Side-chain changes in a minibinder against a phosphoribosyltransferase

A valine on a strand, surrounded by largely polar neighbours, sat at the centre of the chosen site on this phosphoribosyltransferase from Geminocystaceae. The structures and binding effects described here were all computed, and none was measured in a laboratory.

Target sequence: MEKNQEKQLVCGWEEFWGCCETVAQAMINNHQSYTQAIAIVRGGYYLGDYLSRRFQIPLGVIATKSYSESNHQQEELIIGELSWVQKPYGKILLVDDLVDTGITLKAIKNKLIQEYEVEVDTAVIWQKSHAQFQPDYYHSVTPSDCWIIQPFEI

Starting binder, 92 residues: MIKFRDLSPEEQLKVALVAIRKLDELAGQDLGVEPSDINIQPDVFDPDRHYALVKGRVLGELLQDEEGYITAIRYVDGEKIEAEFLLEDALQ

Predicted complex (target, then binder):
């Protein structure tokens, strides 16, 4: 019987904020501007709040929860209601902390486009090397077997 | 031994393209990747691990061992495929 051991990356607050600024600089260098950030909570809240303050744009939130009913490879995804103080229009920045497969990020992006008739760019801190949906902005790629422990998860 | 991390950018692209071609063969695909399409990113943990990205997708994850072999990895529909080659052979 073989046990799989995942590598762990423990990210402190200083490193995390540095990653957030790297993502922000990529947007600035690409001359992108957005009318609103929408964070997929909880993981996306901190990057979303950072970018919201950095670019002085409103922050909306949307919650998700993933379930595994029978140890299937695919998880069931529940997408909550979008909470906003400004109705989405124009070009939206959708934010999460990490892309694993990208199923959640892709599903929410499509929902926003369909519901509000907006353009959506996506941003995360980390992208797993096995991701099937690629974010528009990210700090770095991590190995498939890496488990990232973020400062707000300790 | 020649380390991938010490190669020039042009040499890194050459090796990455070899990796992508080998992985294409295993996957039964021809993605038509050109060197100018490839971006190389080092891993945050391992100085001997790098990612060859094309339009944001990791088409080759390159790991170099102590003997100079490169293991190239791609995920296709969630399935891992691997190819192995000696770095020095890819530079020729």
């Amino acid at each position: 019987m073989e046990k799989n051991q995942e590598k762990q990356l423990v990210c402190g607050w200083e490193e995390f904020w540095g990653c957030c600024e790297t993502v922000a600089q990529a947007m600035i260098n690409n001359h992108q501007s957005y009318t609103q950030a929408i964070a997929i909570v909880r993981g996306g809240y901190y990057l979303g709040d950072y970018l919201s303050r950095r670019f002085q744009i409103p922050l909306g939130v949307i919650a998700t929860k993933s379930y595994s009913e029978s140890n299937h490879q695919q998880e069931e995804l529940i997408i909550g209601e979008l909470s906003w103080v400004q109705k989405p229009y124009g070009k939206i920045l959708l934010v999460d902390d990490l892309v694993d497969t990208g199923i959640t990020l892709k599903a929410i992006k499509n929902k926003l486009i369909q519901e509000y008739e907006v353009e959506v760019d996506t941003a995360v801190i980390w992208q797993k090397s096995h991701a099937q949906f690629q974010p528009d902005y990210y700090h770095s790629v991590t190995p498939s077997d890496c488990w990232i422990i973020q400062p707000f998860e300790i | 031994m020649i380390k991938f991390r010490d190669l020039s950018p042009e040499e890194q692209l050459k090796v990455a393209l070899v990796a992508i071609r080998k992985l294409d063969e295993l996957a039964g695909q021809d993605l038509g990747v050109e060197p100018s399409d490839i971006n190389i990113q080092p891993d945050v943990f391992d100085p001997d691990r790098h990612y060859a990205l094309v339009k944001g997708r990791v088409l080759g994850e390159l790991l170099q061992d102590e003997e100079g072999y490169i293991t190239a990895i791609r995920y296709v529909d969630g399935e891992k495929i691997e190819a192995e080659f000696l770095l020095e052979d890819a530079l020729q």

That valine, the target's Val141, was covered by Gln41, Tyr51, Leu53 and Val58 of the binder's sheet. The binder's Glu61 hydrogen-bonded to the target's Ser129, and its Phe45 reached from a loop toward the target's Gln8 and Leu9. Each candidate was made by mutating the current lead, initially this starting design.

The first candidate combined Y51F and L53F on the binder's second strand, where Tyr51 lay against the target's Ser129 and Val141, and Leu53 against Val141. Its predicted binding was weaker than the lead's. No reliable pose emerged, so either the lost hydroxyl or the added bulk at 53 could have been responsible.

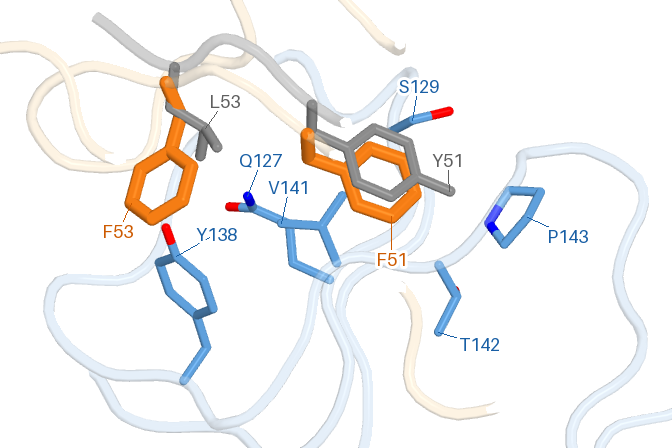
Y51F and L53F near target Ser129, Tyr138 and Val141, with old side chains gray, new ones orange and target residues blue. These views use one predicted model apiece and draw its polar contacts as dashes; some don't hold up in repeat predictions, and the text doesn't count them.

Next came V58Y and G78T. Val58, on the third strand, rested on the target's Val141, while Gly78, in a loop, grazed its Gln132. The pair was predicted to destabilize the complex. The binder could not be placed with confidence; both replacements are larger, so crowding is plausible.

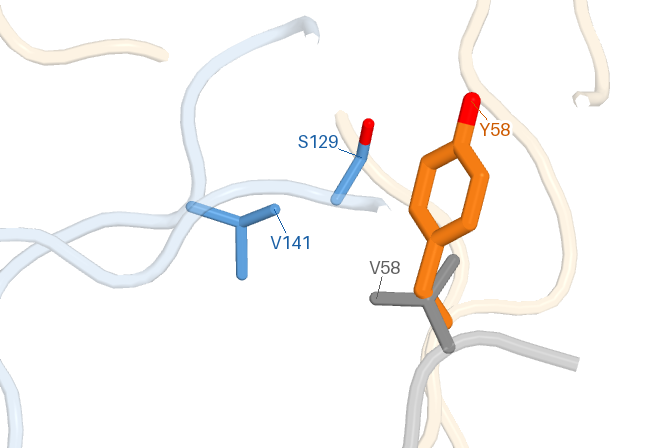
V58Y beside target Ser129 and Val141.

N39D changed a first-strand residue with no lasting target contact, and L53V shortened the leucine on the target's Val141. In the model this candidate engaged the target more strongly, and it became the current lead. Asp39 made no steady contact and Val53 only brushed the target's Tyr138 and Val141, but the binder's Gln41 now packed against Tyr138 and hydrogen-bonded to it. The smaller valine may have made room, though neither mutation was tested alone.

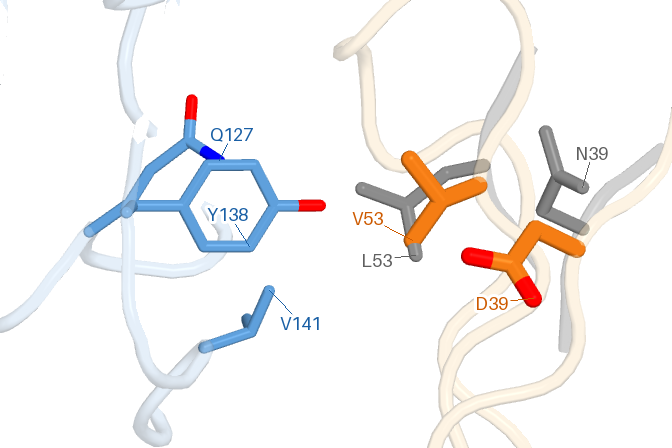
L53V and N39D, with target Gln127, Tyr138 and Val141.

V44L enlarged a loop residue that skimmed the target's Leu9 and Ser140, while Y51D replaced the ring lying on its Ser129, Val141 and Thr142. Computationally, this looked like a far worse binder. There was no dependable pose. Aspartate offers little surface for packing, and burying its charge against a valine would be costly.

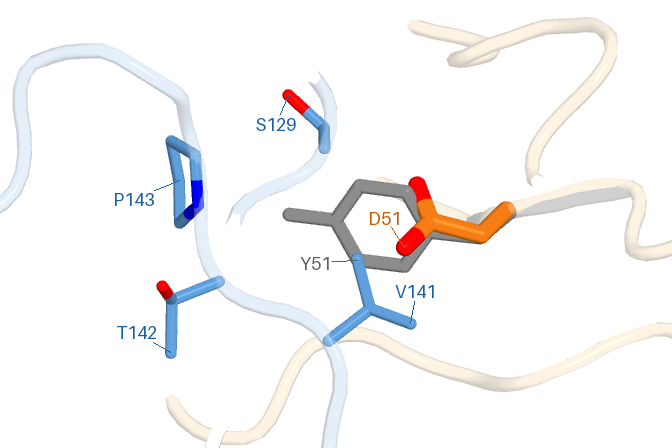
Y51D, overlaid on the earlier pose, with target Ser129, Val141 and Thr142.

V58Q and E61K both altered the third strand, where Val58 touched the target's Ser129 and Val141, and Glu61 hydrogen-bonded to Ser129. According to the prediction, the candidate bound far worse. Its placement was uncertain. Glutamine would make a greasy contact polar, and lysine cannot accept a hydrogen bond as a carboxylate does.

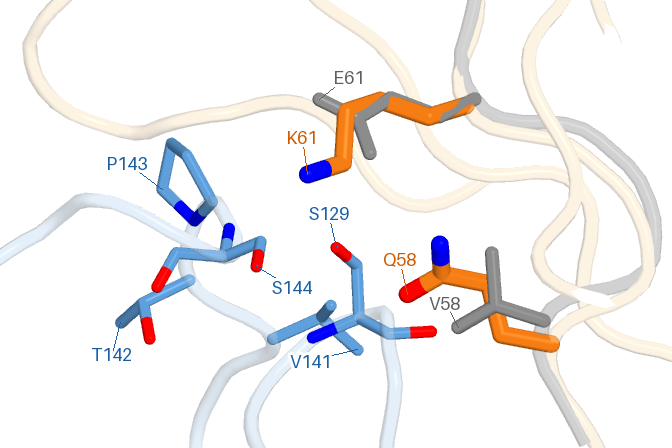
V58Q and E61K, overlaid on the earlier pose, with target Ser129 and Val141.

F45M replaced the loop phenylalanine on the target's Leu9, and R49G removed a second-strand arginine that rested on its Pro143, near the like-charged Lys7. Predicted binding was about on par with the lead, which was retained. Met45 spread over the target's Lys7, Gln8, Leu9, Pro143 and Cys146, while Gly49 had no lasting contact. Gains and losses may have cancelled, or neither change mattered much.

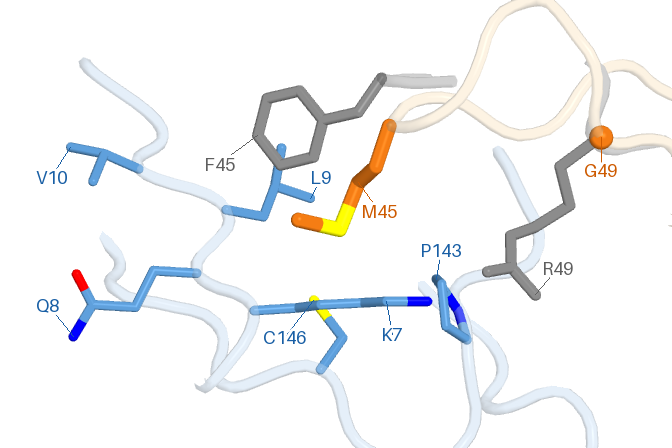
F45M and R49G near target Lys7, Leu9, Pro143 and Cys146.

Q41N shortened the glutamine bonded to the target's Tyr138, and Y75W enlarged the fourth-strand ring lying on its His130 and Ser144. The computed effect was to destabilize the complex. No trustworthy pose was found; asparagine may have fallen short of Tyr138, or the indole may have fitted poorly.

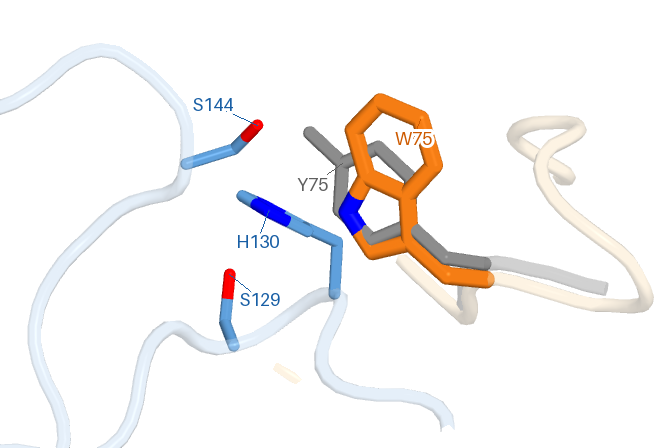
Y75W beside target Ser129, His130 and Ser144.

Y51R and E61L replaced both the ring over the target's Val141 and the carboxylate bonded to its Ser129. This candidate was predicted to engage the target far less strongly. It found no settled position. Leucine's side chain cannot hydrogen-bond, and arginine would bring charge onto a partly nonpolar patch.

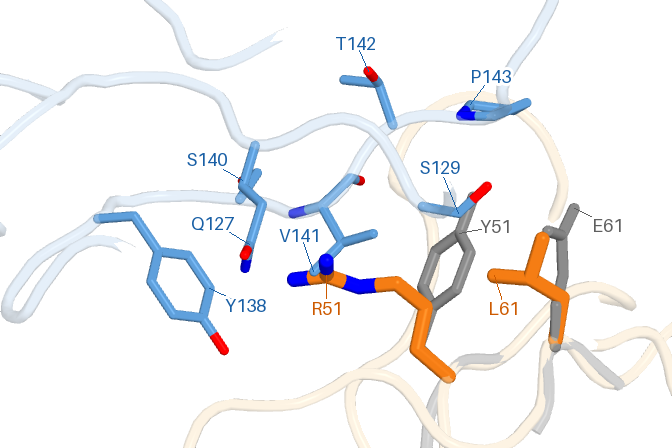
Y51R and E61L, overlaid on the earlier pose, with target Ser129, Val141 and Thr142.

L26A trimmed a first-helix residue without steady target contact, while G56N added a side chain to a loop glycine whose backbone hydrogen-bonded to the target's Gln127. In the model this looked like a far better binder, and it became the current lead. Asn56 kept that bond, packed against the target's Gln134 and Tyr138, and hydrogen-bonded to the backbone of its Pro135 and Asp136. The binder's Tyr75 also gained contact with the target's Ser129. A short amide suits exposed loop backbone, which probably explains the gain, although an indirect contribution from Ala26, still out of contact, cannot be excluded.

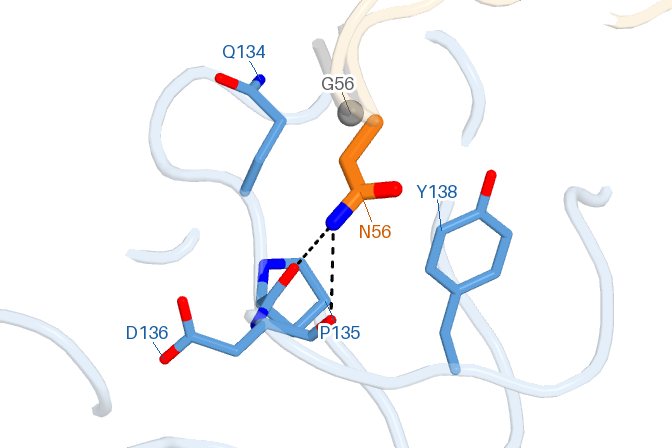
G56N with target Gln134, Pro135, Asp136 and Tyr138.

V58Y and E61Y then put rings in place of the valine on the target's Ser129 and Val141 and the glutamate bonded to Ser129. The prediction had this candidate binding far worse. No credible pose resulted, perhaps because two bulky rings could not share the space around that serine.

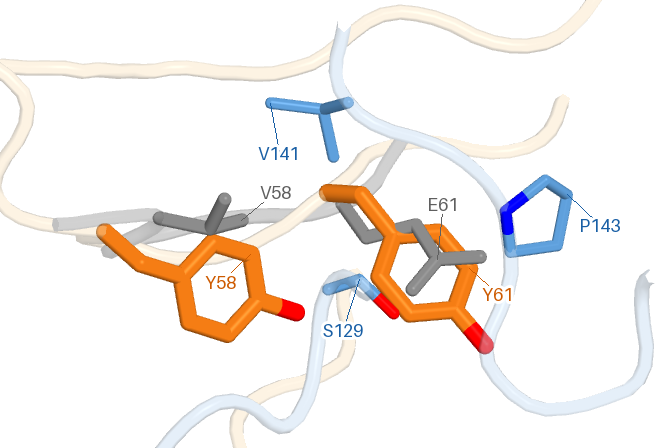
V58Y and E61Y, overlaid on the earlier pose, with target Ser129, Val141 and Pro143.

F45L changed the phenylalanine now touching the target's Leu9 and Cys146, and E61R reversed the charge beside its Ser129. Modelled binding was far weaker than the lead's. The pose was unreliable. Since position 45 had tolerated methionine, losing the glutamate seemed the likelier cause.

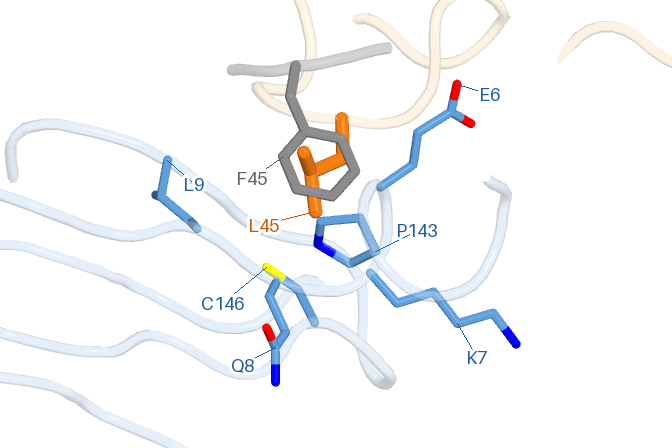
F45L near target Gln8, Leu9 and Cys146.

F45H and E61M replaced the same residues, the ring on the target's Leu9 and Cys146 and the acid at its Ser129. They were predicted to destabilize the complex severely. His45 kept only Leu9, and Met61 merely grazed the target's Ser129 and Pro143. The binder's Tyr75 left Ser129 and hydrogen-bonded to the target's Ser144. Methionine approaches glutamate in length, which suggests that filling the space could not substitute for the carboxylate.

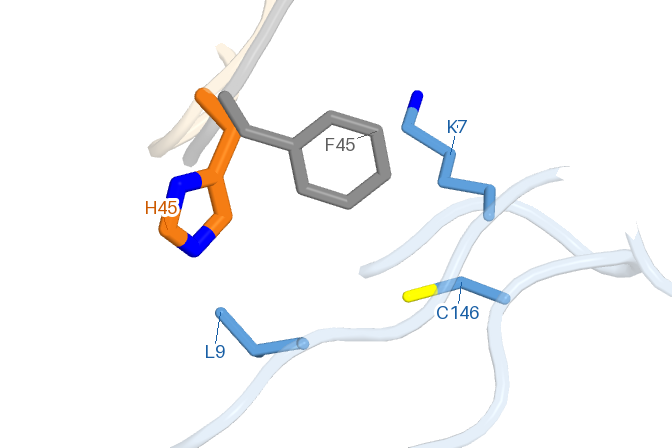
F45H near target Lys7, Leu9 and Cys146.

F45Q put an amide in place of the ring on the target's Leu9 and Cys146, and G60A added a methyl at a third-strand position with no steady target contact. This candidate was computed to engage the target more strongly and became the current lead. Gln45 still packed on Leu9 and gained a hydrogen bond to the backbone of the target's Gln8. Ala60 stayed out of contact but may have steadied the strand, so the credit cannot be divided.

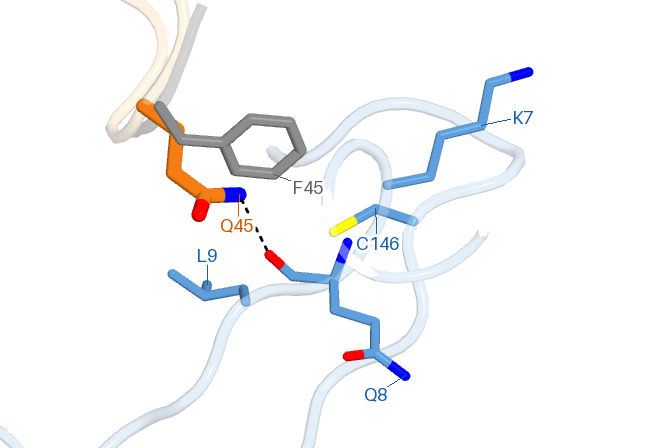
F45Q with target Lys7, Gln8, Leu9 and Cys146.

Y51R and E61K placed positive charges where tyrosine had covered the target's Val141 and Thr142 and glutamate had bonded to its Ser129. The candidate looked like a far worse binder in the prediction. It had no convincing pose, plausibly because it gave up both ring packing and a hydrogen-bond acceptor.

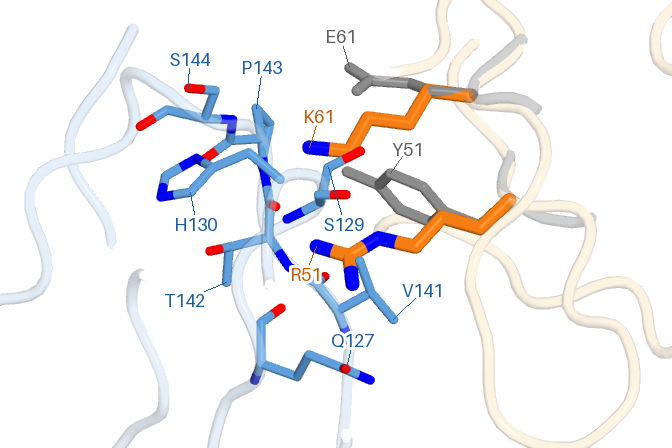
Y51R and E61K, overlaid on the earlier pose, with target Ser129, Val141 and Thr142.

V53I slightly enlarged the valine grazing the target's Tyr138, and E61Y replaced the partner of its Ser129. According to the prediction, binding was far worse. The binder's position was again uncertain. Every candidate lacking Glu61 had fared this way, which pointed to that loss, although it always came with another mutation.

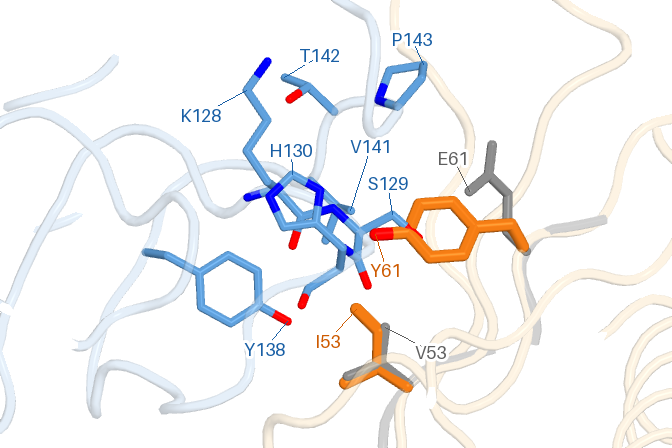
E61Y and V53I, overlaid on the earlier pose, with target Ser129, Tyr138 and Val141.

Q45M replaced the glutamine that lay on the target's Leu9 and bonded to its Gln8 backbone, while R57K changed a third-strand arginine resting on its Gln134. Predicted binding was about level with the lead, which stayed in place. Met45 packed on Gln8 and Leu9 without the hydrogen bond, and Lys57 kept the Gln134 contact. That bond therefore appeared dispensable, leaving the earlier gain from F45Q and G60A partly unexplained.

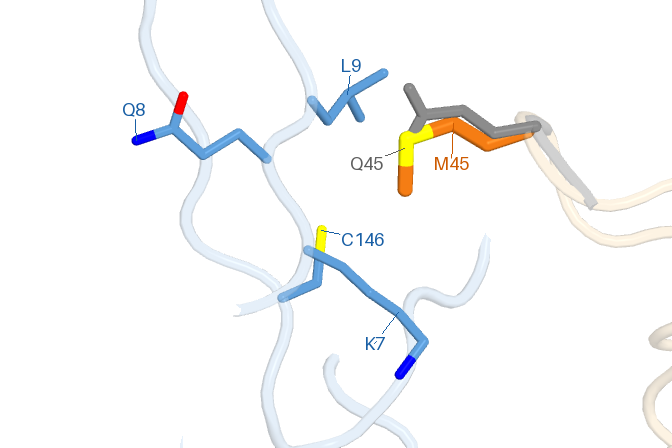
Q45M near target Gln8, Leu9 and Cys146.

The best design overall carried L26A, N39D, F45Q, L53V, G56N and G60A. It was predicted to bind far better than the start, with a confidently modelled interface.

Final sequence: MIKFRDLSPEEQLKVALVAIRKLDEAAGQDLGVEPSDIDIQPDVQDPDRHYAVVKNRVLAELLQDEEGYITAIRYVDGEKIEAEFLLEDALQ

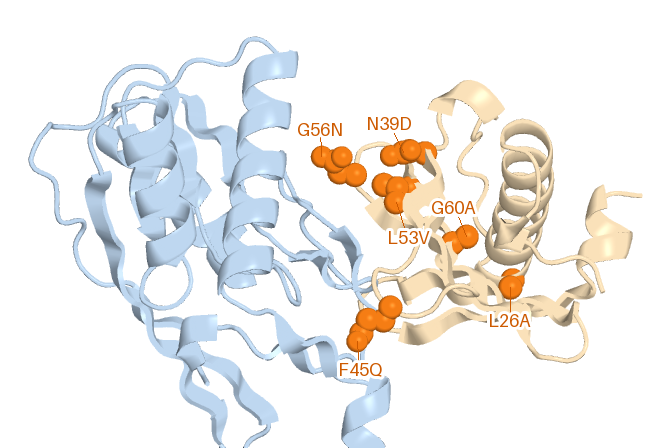
The final complex, with the target pale blue, the binder pale orange and side chains differing from the start as orange spheres.

The predictions favor a binder that covers the target's Val141 with Tyr51 and a compact Val58, and offers its Ser129 a carboxylate from Glu61. They favor asparagine at 56 to meet the backbone of the target's Pro135 and Asp136, and a small Val53 with Gln41 bonded to its Tyr138. The binder's Tyr75 completed the interface along the target's Ser129, His130 and Ser144. The edges looked more forgiving, accepting glutamine or methionine at 45 and arginine or lysine at 57. With the caution that all mutations came in pairs, the predictions argue against replacing Glu61, putting charge at 51, or adding bulk at 53 and 58.